# Substitutions in a minibinder against a Cthe-2314-like HEPN domain protein

The starting design is a 76-residue helical minibinder that lays its first helix against a Cthe-2314-like HEPN domain-containing protein from Flavobacteriaceae. All structures and binding effects described here are computed predictions, not measurements.

Target sequence: MPYNKIVPPKYNETNAVLNSYFYFDQAIISTLDFALEDLTDLYNLSIEPIIKKDEFLTEQARKHPIPMDIETDEDYRLMRINQGISEQGSKINSMASFLNQVTAIYLWVIVEQTENKLINLIENTLQGNDKHNGFTDWKRRKKYFKALNVKVEGFKAYFDVLELQKFNNKAKHLGKVDKELANIKTFKGKENIPLEHVTVPIEKYLNQSYYYILELFNQVAKEIFPKKNEL

Starting design: HYTRKQQKLIDILVLIVNYIDRIVMKAGMDSELYAYAQESAQLARNFRDSGEAPDEDLERLREIKAAAREILERVQ

Predicted structure:
């Protein structure tokens, strides 16, 4: 199905094991949970009429096959009906692609802001540096976490979040699939196509971004609050 | 009023759009299909600007229509 609702992660269930380390900032995680829930709800409310229209157009297309040639009055009637199906189908496809692009861009905003909130918490709490404003690029944030012995490139969700980051960049700046994006499986065979014609796995991006952030918080907490061990 | 050749060109252009959009509904856009869409759009602009339906353009449009129909049959 080209148009689908997002099924969000189960926020409480996925945190059962990880929550042992989240005490040091539940406000950031709660804000993340609400933002992703709102983004999911907005997406699902927006895509539902597109799904319904696609179902209607699919049935109309089944009832009115596109004629091979225009010879008879019936051929002409079918051509005009299919013109209408085509126009409506193109419109909902364009709307869905726009919704996916906006959702991916804002999802990346949420990821960036959440990482920077964590960095600012660490700097303020551990270093007394209350003027730290975070980093505008992911490379610098990854370097910061690496200095804490947290290597985000090893996270299970890392490559899905990397794909999101690249798609977000092209959606903001280029508006089409370039060679870099086309090397990713999702975009293979689509080089030079405007992004308005491209479908992305938005549900996967949202869920993997959540798991990425949870793993990040858990591993940072382990480094900051080591086991009291041994006693 | 359009001549017979002009009307045939218009009819083929509409059928091409119908086939391409149906393929997109079923399987999405790819670079091959996008190239056909752009070529047929250029031929439509040529007709709009000149008012002419040369046999060369008609034959090319028939080839594009046949290619689009073949793609649609594969994705159905």
């Amino acid at each position: 199905m080209p148009y689908n609702k997002i099924v969000p992660p189960k926020y409480n269930e996925t945190n059962a094991v990880l929550n042992s380390y989240f005490y040091f900032d539940q406000a950031i995680i709660s804000t993340l949970d609400f933002a992703l829930e709102d983004l999911t709800d907005l997406y699902n409310l927006s895509i539902e009429p597109i799904i319904k229209k696609d179902e209607f157009l699919t049935e109309q297309a089944r009832k009115h096959p596109i004629p091979m040639d225009i010879e008879t009055d019936e051929d002409y009637r079918l051509m005009r009906i299919n013109q209408g199906i085509s126009e409506q189908g193109s419109k909902i496809n364009s709307m869905a692609s726009f919704l996916n692009q906006v959702t991916a861009i804002y999802l990346w905003v949420i990821v960036e802001q959440t990482e920077n909130k964590l960095i600012n918490l660490i700097e303020n709490t551990l270093q007394g540096n209350d003027k730290h404003n975070g980093f505008t690029d992911w490379k610098r944030r990854k370097k910061y976490f690496k200095a804490l012995n947290v290597k985000v490139e090893g996270f299970k969700a890392y490559f899905d979040v990397l794909e999101l980051q690249k798609f977000n960049n092209k959606a903001k700046h280029l508006g089409k699939v370039d060679k870099e994006l086309a090397n990713i499986k999702t975009f293979k065979g689509k080089e030079n196509i405007p992004l308005e014609h491209v479908t992305v796995p938005i549900e996967k991006y949202l869920n993997q971004s959540y798991y990425y952030i949870l793993e990040l918080f858990n591993q940072v907490a382990k480094e900051i609050f080591p086991k009291k061990n041994e006693l | 009023h359009y001549t017979r050749k002009q009307q045939k060109l218009i009819d083929i252009l509409v059928l091409i759009v119908n086939y391409i959009d149906r393929i997109v509904m079923k399987a999405g856009m790819d670079s091959e299909l996008y190239a056909y869409a752009q070529e047929s759009a250029q031929l439509a602009r040529n007709f709009r600007d000149s008012g002419e339906a040369p046999d060369e353009d008609l034959e090319r449009l028939r080839e594009i229509k046949a290619a689009a129909r073949e793609i649609l049959e594969r994705v159905q």

Along helix 1, binder Val14, Leu15, Asn18 and Tyr19 meet a largely nonpolar patch that includes target Ile66, Pro67, Ile70 and Met79, while binder Met25 reaches target Leu57 and Ile85. The following loop and helix 2 meet the target between Gly189 and His197, and helix 3 touches target Met68 and Asp69. Each design below makes one substitution in the best design so far.

## Design 1: threonine in place of Val14

Binder Val14, in helix 1, rests against target Met79 and Gln83. Threonine in its place leaves the predicted hold on the target about as it was, and the starting design is retained. Thr14 keeps both contacts, probably because it shares valine's size and branching, and binder Asp11 gains packing and a hydrogen bond with target Tyr76.

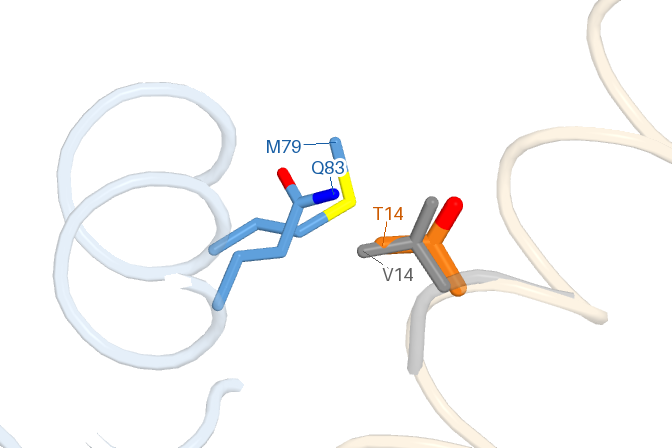
Threonine (orange) in place of Val14 (gray), with target Met79 and Gln83 in blue. Each close-up shows one of several predicted models, with close polar atoms joined by dashes; a bond that most other predictions lack is treated as absent in the text.

## Design 2: alanine in place of Val24

Binder Val24, late in helix 1, only grazes target Asn93. The alanine variant's predicted binding is judged equivalent to that of the starting design, so valine stays. Ala24 makes no lasting target contact, which suggests that the valine side chain contributes little.

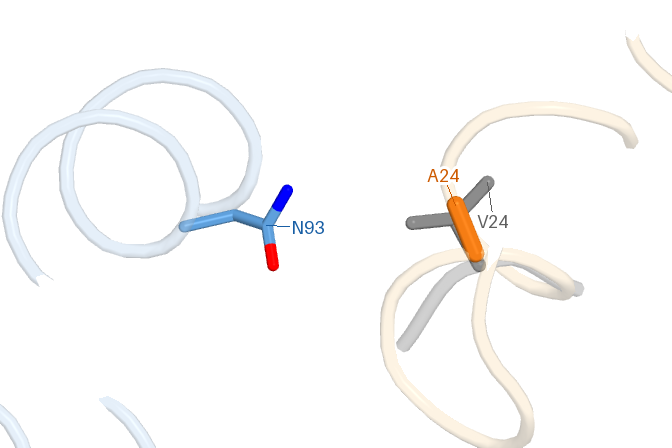
Alanine in place of Val24, with target Asn93.

## Design 3: glutamate in place of Arg22

Binder Arg22, in helix 1, lies against target Ala61 and Ile66 and hydrogen-bonds to Asn82. If glutamate replaces it, binding is predicted to go up, making this the best design so far. Glu22 keeps only the Ile66 contact, and binder Met25 loses its packing with target Ile85. These losses do not explain the gain, though the charge reversal may play a part.

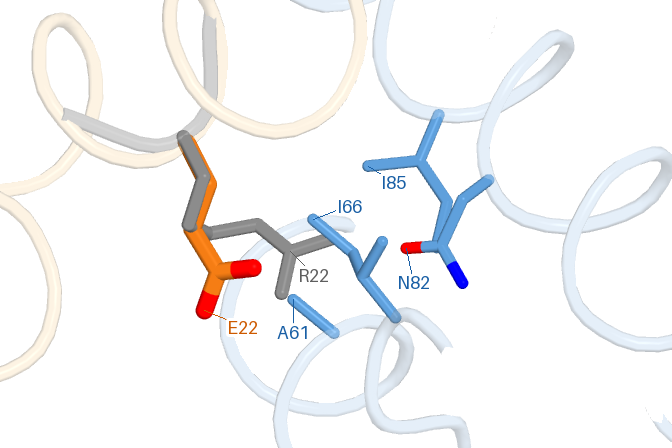
Glutamate in place of Arg22, with target Ala61, Ile66, Asn82 and Ile85.

## Design 4: asparagine in place of Met25

Binder Met25, near the end of helix 1, leans on target Leu57 and shares a backbone hydrogen bond with target Met1. The computed verdict on asparagine is reduced binding, and it is not kept. Asn25 preserves the backbone bond and adds a hydrogen bond to target Asn93, but loses Leu57. A short polar side chain probably cannot replace the packing of a long one.

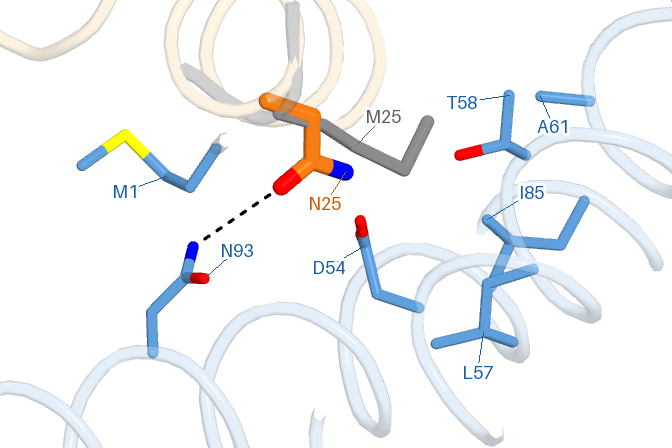
Asparagine in place of Met25, with target residues including Met1, Leu57 and Asn93.

## Design 5: threonine in place of Val14

This substitution recurs in the binder carrying Glu22, where Val14 still touches target Met79 and Gln83. With threonine, the binder is predicted to rank alongside the best design so far, which stands. Both contacts persist, and binder Asp11 again engages target Tyr76. The site appears to tolerate a hydroxyl group when the shape is conserved.

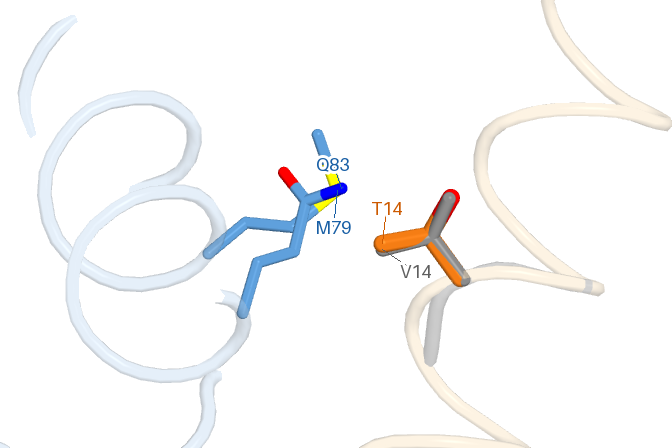
Threonine in place of Val14, with target Met79 and Gln83.

## Design 6: isoleucine in place of Lys26

Binder Lys26, in helix 1, brushes target Met1. Isoleucine leaves the modelled grip on the target essentially unchanged and is not carried forward. Ile26 has no stable target contact, while binder Asp11 picks up packing and a hydrogen bond with target Tyr76. The lysine's charge seems dispensable at this edge of the interface.

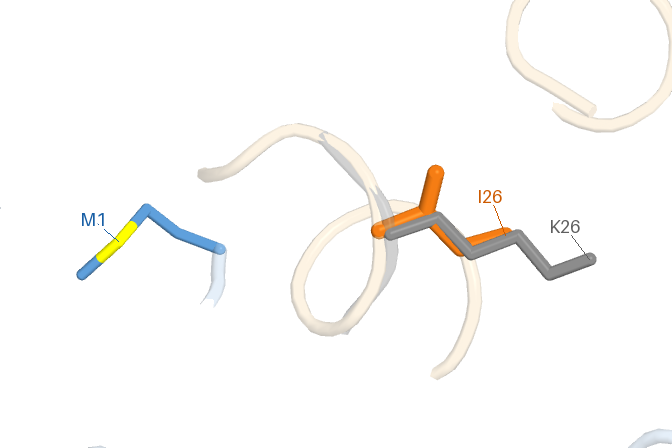
Isoleucine in place of Lys26, with target Met1.

## Design 7: glutamate in place of Asp30

Binder Asp30, in the loop after helix 1, makes only glancing contact with target Gly189 and Ile193. Against the best design so far, the glutamate variant's predicted binding is judged far worse, so aspartate stays. The binder shifts on the target, and Glu30 finds no steady partner there. Because the charge is conserved, the added length may be what disturbs the loop.

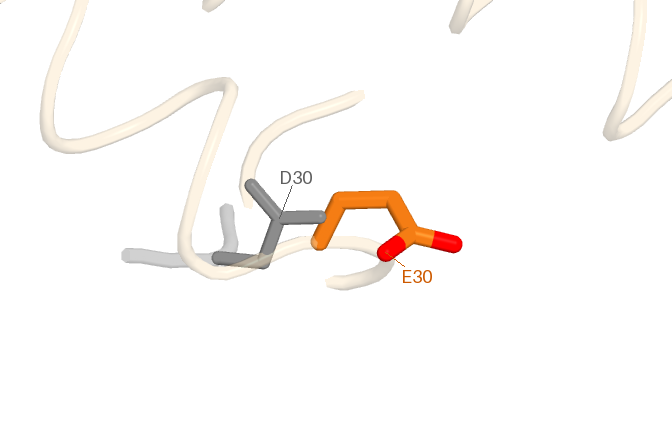
Glutamate in place of Asp30, with the earlier binder overlaid on the variant's pose.

## Design 8: arginine in place of Val24

Binder Val24 now lightly touches target Met1 and Asn93. If arginine is placed here, binding is expected to stay flat, and valine is retained. Arg24 hydrogen-bonds to target Ser90 and lies against Asn93. The cost of ordering a long, flexible side chain may cancel the value of these contacts.

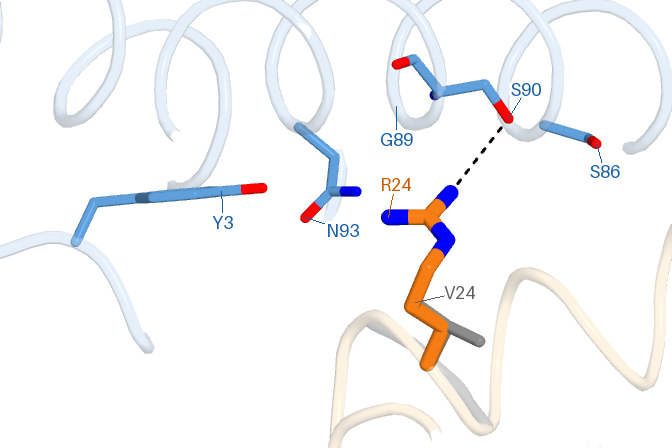
Arginine in place of Val24, with target residues including Ser86, Ser90 and Asn93.

## Design 9: phenylalanine in place of Leu15

Binder Leu15, in helix 1, nestles against target Pro67 and Ile70. The verdict on phenylalanine is greatly reduced predicted binding, and it is discarded. The variant cannot be placed reliably on the target, so its contacts are unknown. A rigid aromatic ring may be too bulky for the space that leucine fills.

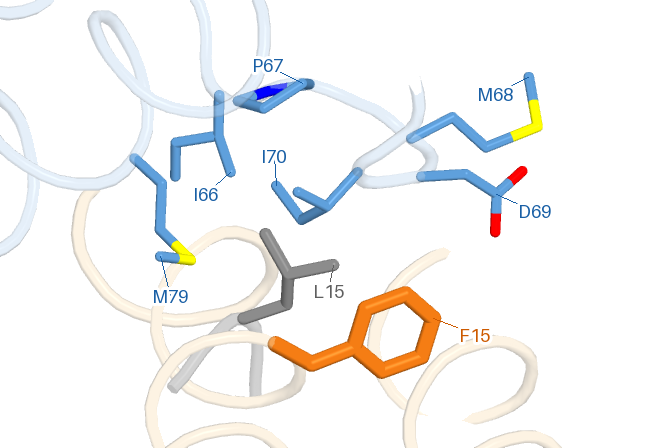
Phenylalanine in place of Leu15, overlaid on the earlier pose, with target residues including Pro67, Ile70 and Met79.

## Design 10: alanine in place of Asp30

Alanine removes the carboxylate of binder Asp30, the loop residue that skims target Gly189 and Ile193. With it, the binder is predicted to rank far below the best design so far, which stands. Ala30 makes no consistent target contact, and the binder again shifts. Since both longer and shorter replacements fare badly, aspartate may shape the loop that positions binder Met29 and Ser31. Its direct contacts do not explain the effect.

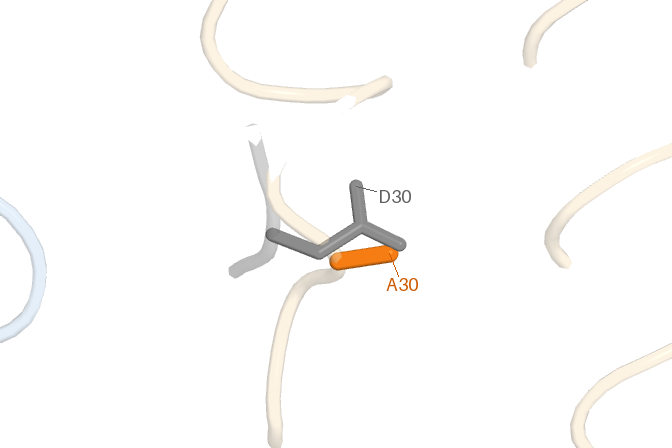
Alanine in place of Asp30, with the earlier binder overlaid on the variant's pose.

## Design 11: arginine in place of Lys65

Binder Lys65, in helix 3, forms a salt bridge with target Asp69 and a hydrogen bond to the backbone of Met68. Arginine leaves the predicted hold much as it was and is not adopted. Arg65 keeps the salt bridge but loses the backbone bond, while target Asp69 gains a salt bridge with binder Lys8 and packing with binder Leu15. Either positive side chain appears to serve.

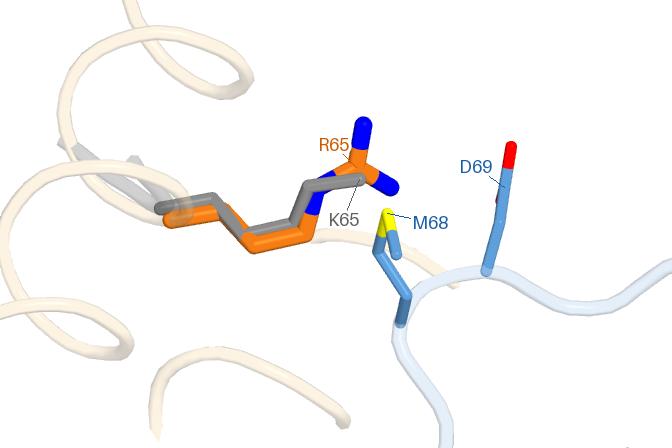
Arginine in place of Lys65, with target Met68 and Asp69.

## Design 12: leucine in place of Val14

Leucine lengthens the side chain at binder Val14, which sits against target Met79 and Gln83. This variant's computed binding is judged far worse than that of the best design so far, so valine stays. No dependable bound arrangement emerges. Given that threonine is tolerated, the site probably favors a compact side chain branched close to the backbone.

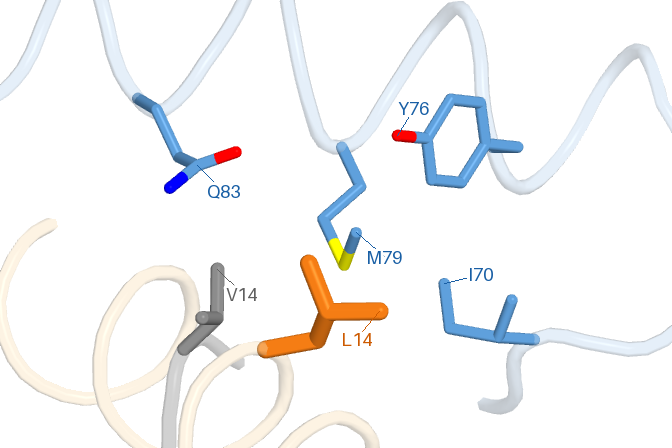
Leucine in place of Val14, overlaid on the earlier pose, with target Ile70, Tyr76, Met79 and Gln83.

## Design 13: arginine in place of Met25

Binder Met25 contacts target Leu57 and bonds, backbone to backbone, with target Met1. If arginine takes its place, binding is predicted to rise, and this becomes the best design so far. Arg25 keeps both interactions and adds a salt bridge with target Asp54, plus hydrogen bonds to the Asp54 backbone and Thr58. Binder Glu22 loses its packing with target Ile66. Arginine's long stem probably preserves the packing that asparagine loses, while its charged tip reaches polar partners.

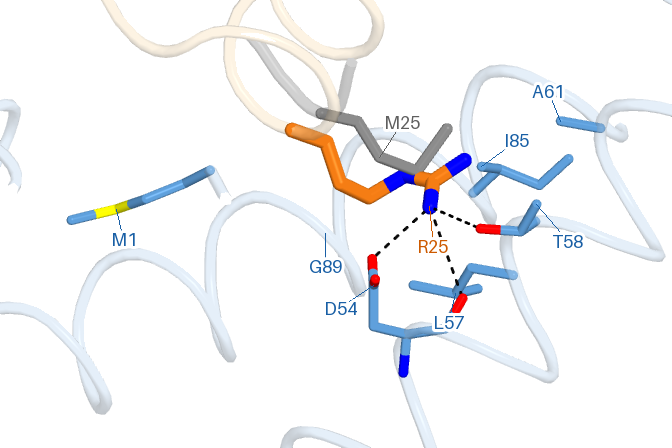
Arginine in place of Met25, with target residues including Met1, Asp54, Leu57 and Thr58.

## Design 14: threonine in place of Glu22

Binder Glu22 now has only faint contact with target Ala61, Ile66 and Ile85. The predicted verdict on threonine is reduced binding, so glutamate stays. Thr22 just grazes Ile66, and binder Lys26 gains a backbone hydrogen bond with target Met1. However, binder Leu15 loses target Met79, and binder Asn18 and Arg25 lose their bonds to the backbones of target Gln83 and Asp54, respectively. Threonine favors helices less than glutamate does and may alter how helix 1 sits.

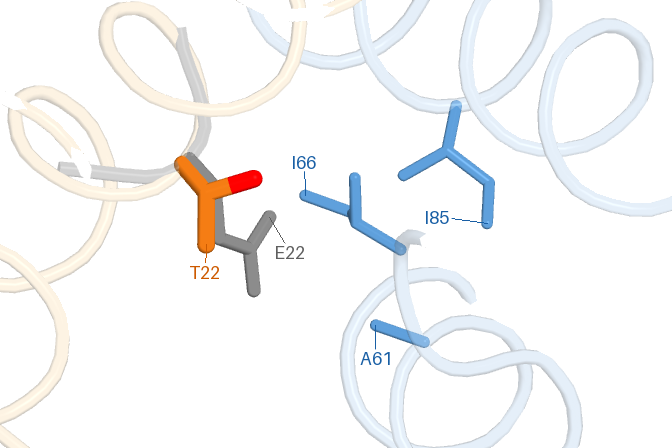
Threonine in place of Glu22, with target Ala61, Ile66 and Ile85.

## Design 15: glutamate in place of Asp11

Binder Asp11, in helix 1, touches target Ile70 and Tyr76 and hydrogen-bonds to the latter. With glutamate, the binder is expected to rank level with the best design so far, which stands. Glu11 keeps Ile70 and exchanges Tyr76 for target Met79, while binder Lys8 gains a hydrogen bond to the Ile70 backbone. These changes plausibly balance out.

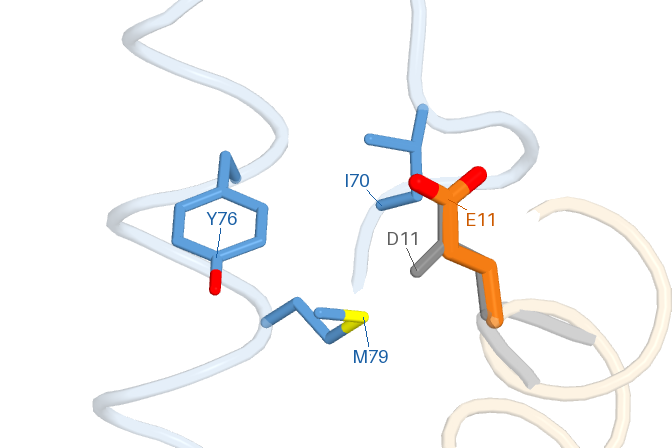
Glutamate in place of Asp11, with target Ile70, Tyr76 and Met79.

## Design 16: proline in place of Asn18

Binder Asn18, within helix 1, fits against target Ile66, Asn82 and Gln83 and hydrogen-bonds to the backbones of Met79 and Gln83. Proline leaves the predicted hold far looser and is not kept. The variant has no reliable placement on the target. Proline cannot donate those hydrogen bonds and tends to kink helices, and either effect could be responsible.

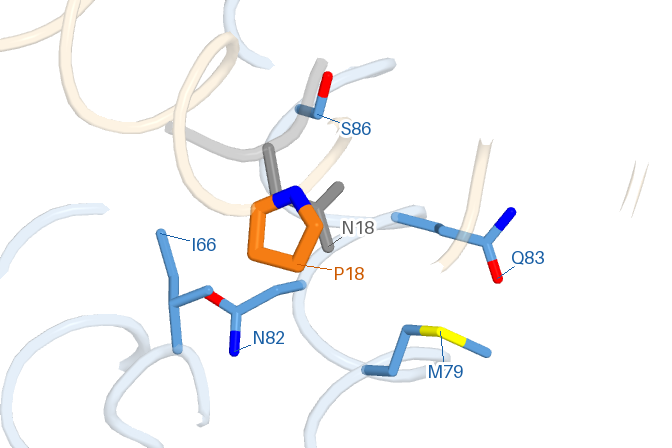
Proline in place of Asn18, overlaid on the earlier pose, with target residues including Ile66, Met79, Asn82 and Gln83.

## The final design and the target's preferences

The best design overall carries glutamate in place of Arg22 and arginine in place of Met25. It is predicted to bind better than the starting design, and its interface is modelled with confidence.

Final design: HYTRKQQKLIDILVLIVNYIDEIVRKAGMDSELYAYAQESAQLARNFRDSGEAPDEDLERLREIKAAAREILERVQ

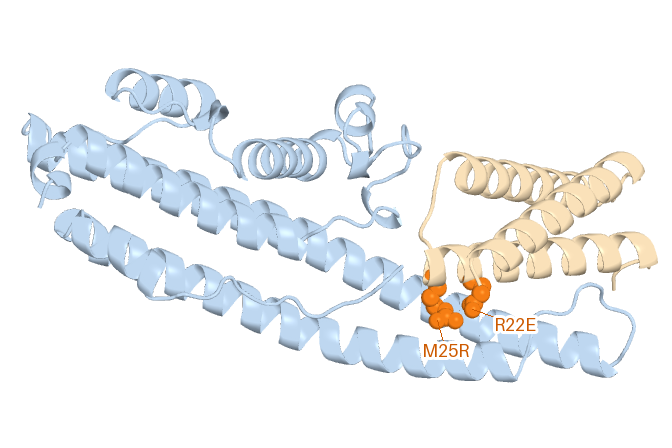
The final complex, with the target in pale blue, the binder in pale orange, and binder Glu22 and Arg25 as orange spheres.

The predictions favor a binder whose first helix fits closely against the target patch around Ile66, Pro67, Ile70 and Met79. On the binder, that means valine or threonine at 14, leucine at 15 and a hydrogen-bonding asparagine at 18. Leucine at 14, phenylalanine at 15 and proline at 18 each bring large predicted losses.

At binder position 25 they favor arginine, which spans target Leu57 and Asp54, and disfavor the short asparagine. Glutamate is preferred to arginine or threonine at 22, and aspartate is strongly preferred to glutamate or alanine at 30, although both have little target contact. Either lysine or arginine at 65 pairs with target Asp69, and binder positions 11, 24 and 26 tolerate the substitutions tried. Binder Tyr19, Asp21, Met29, Ser31, Tyr34 and Arg69 also line the modelled interface, but their preferences remain untested.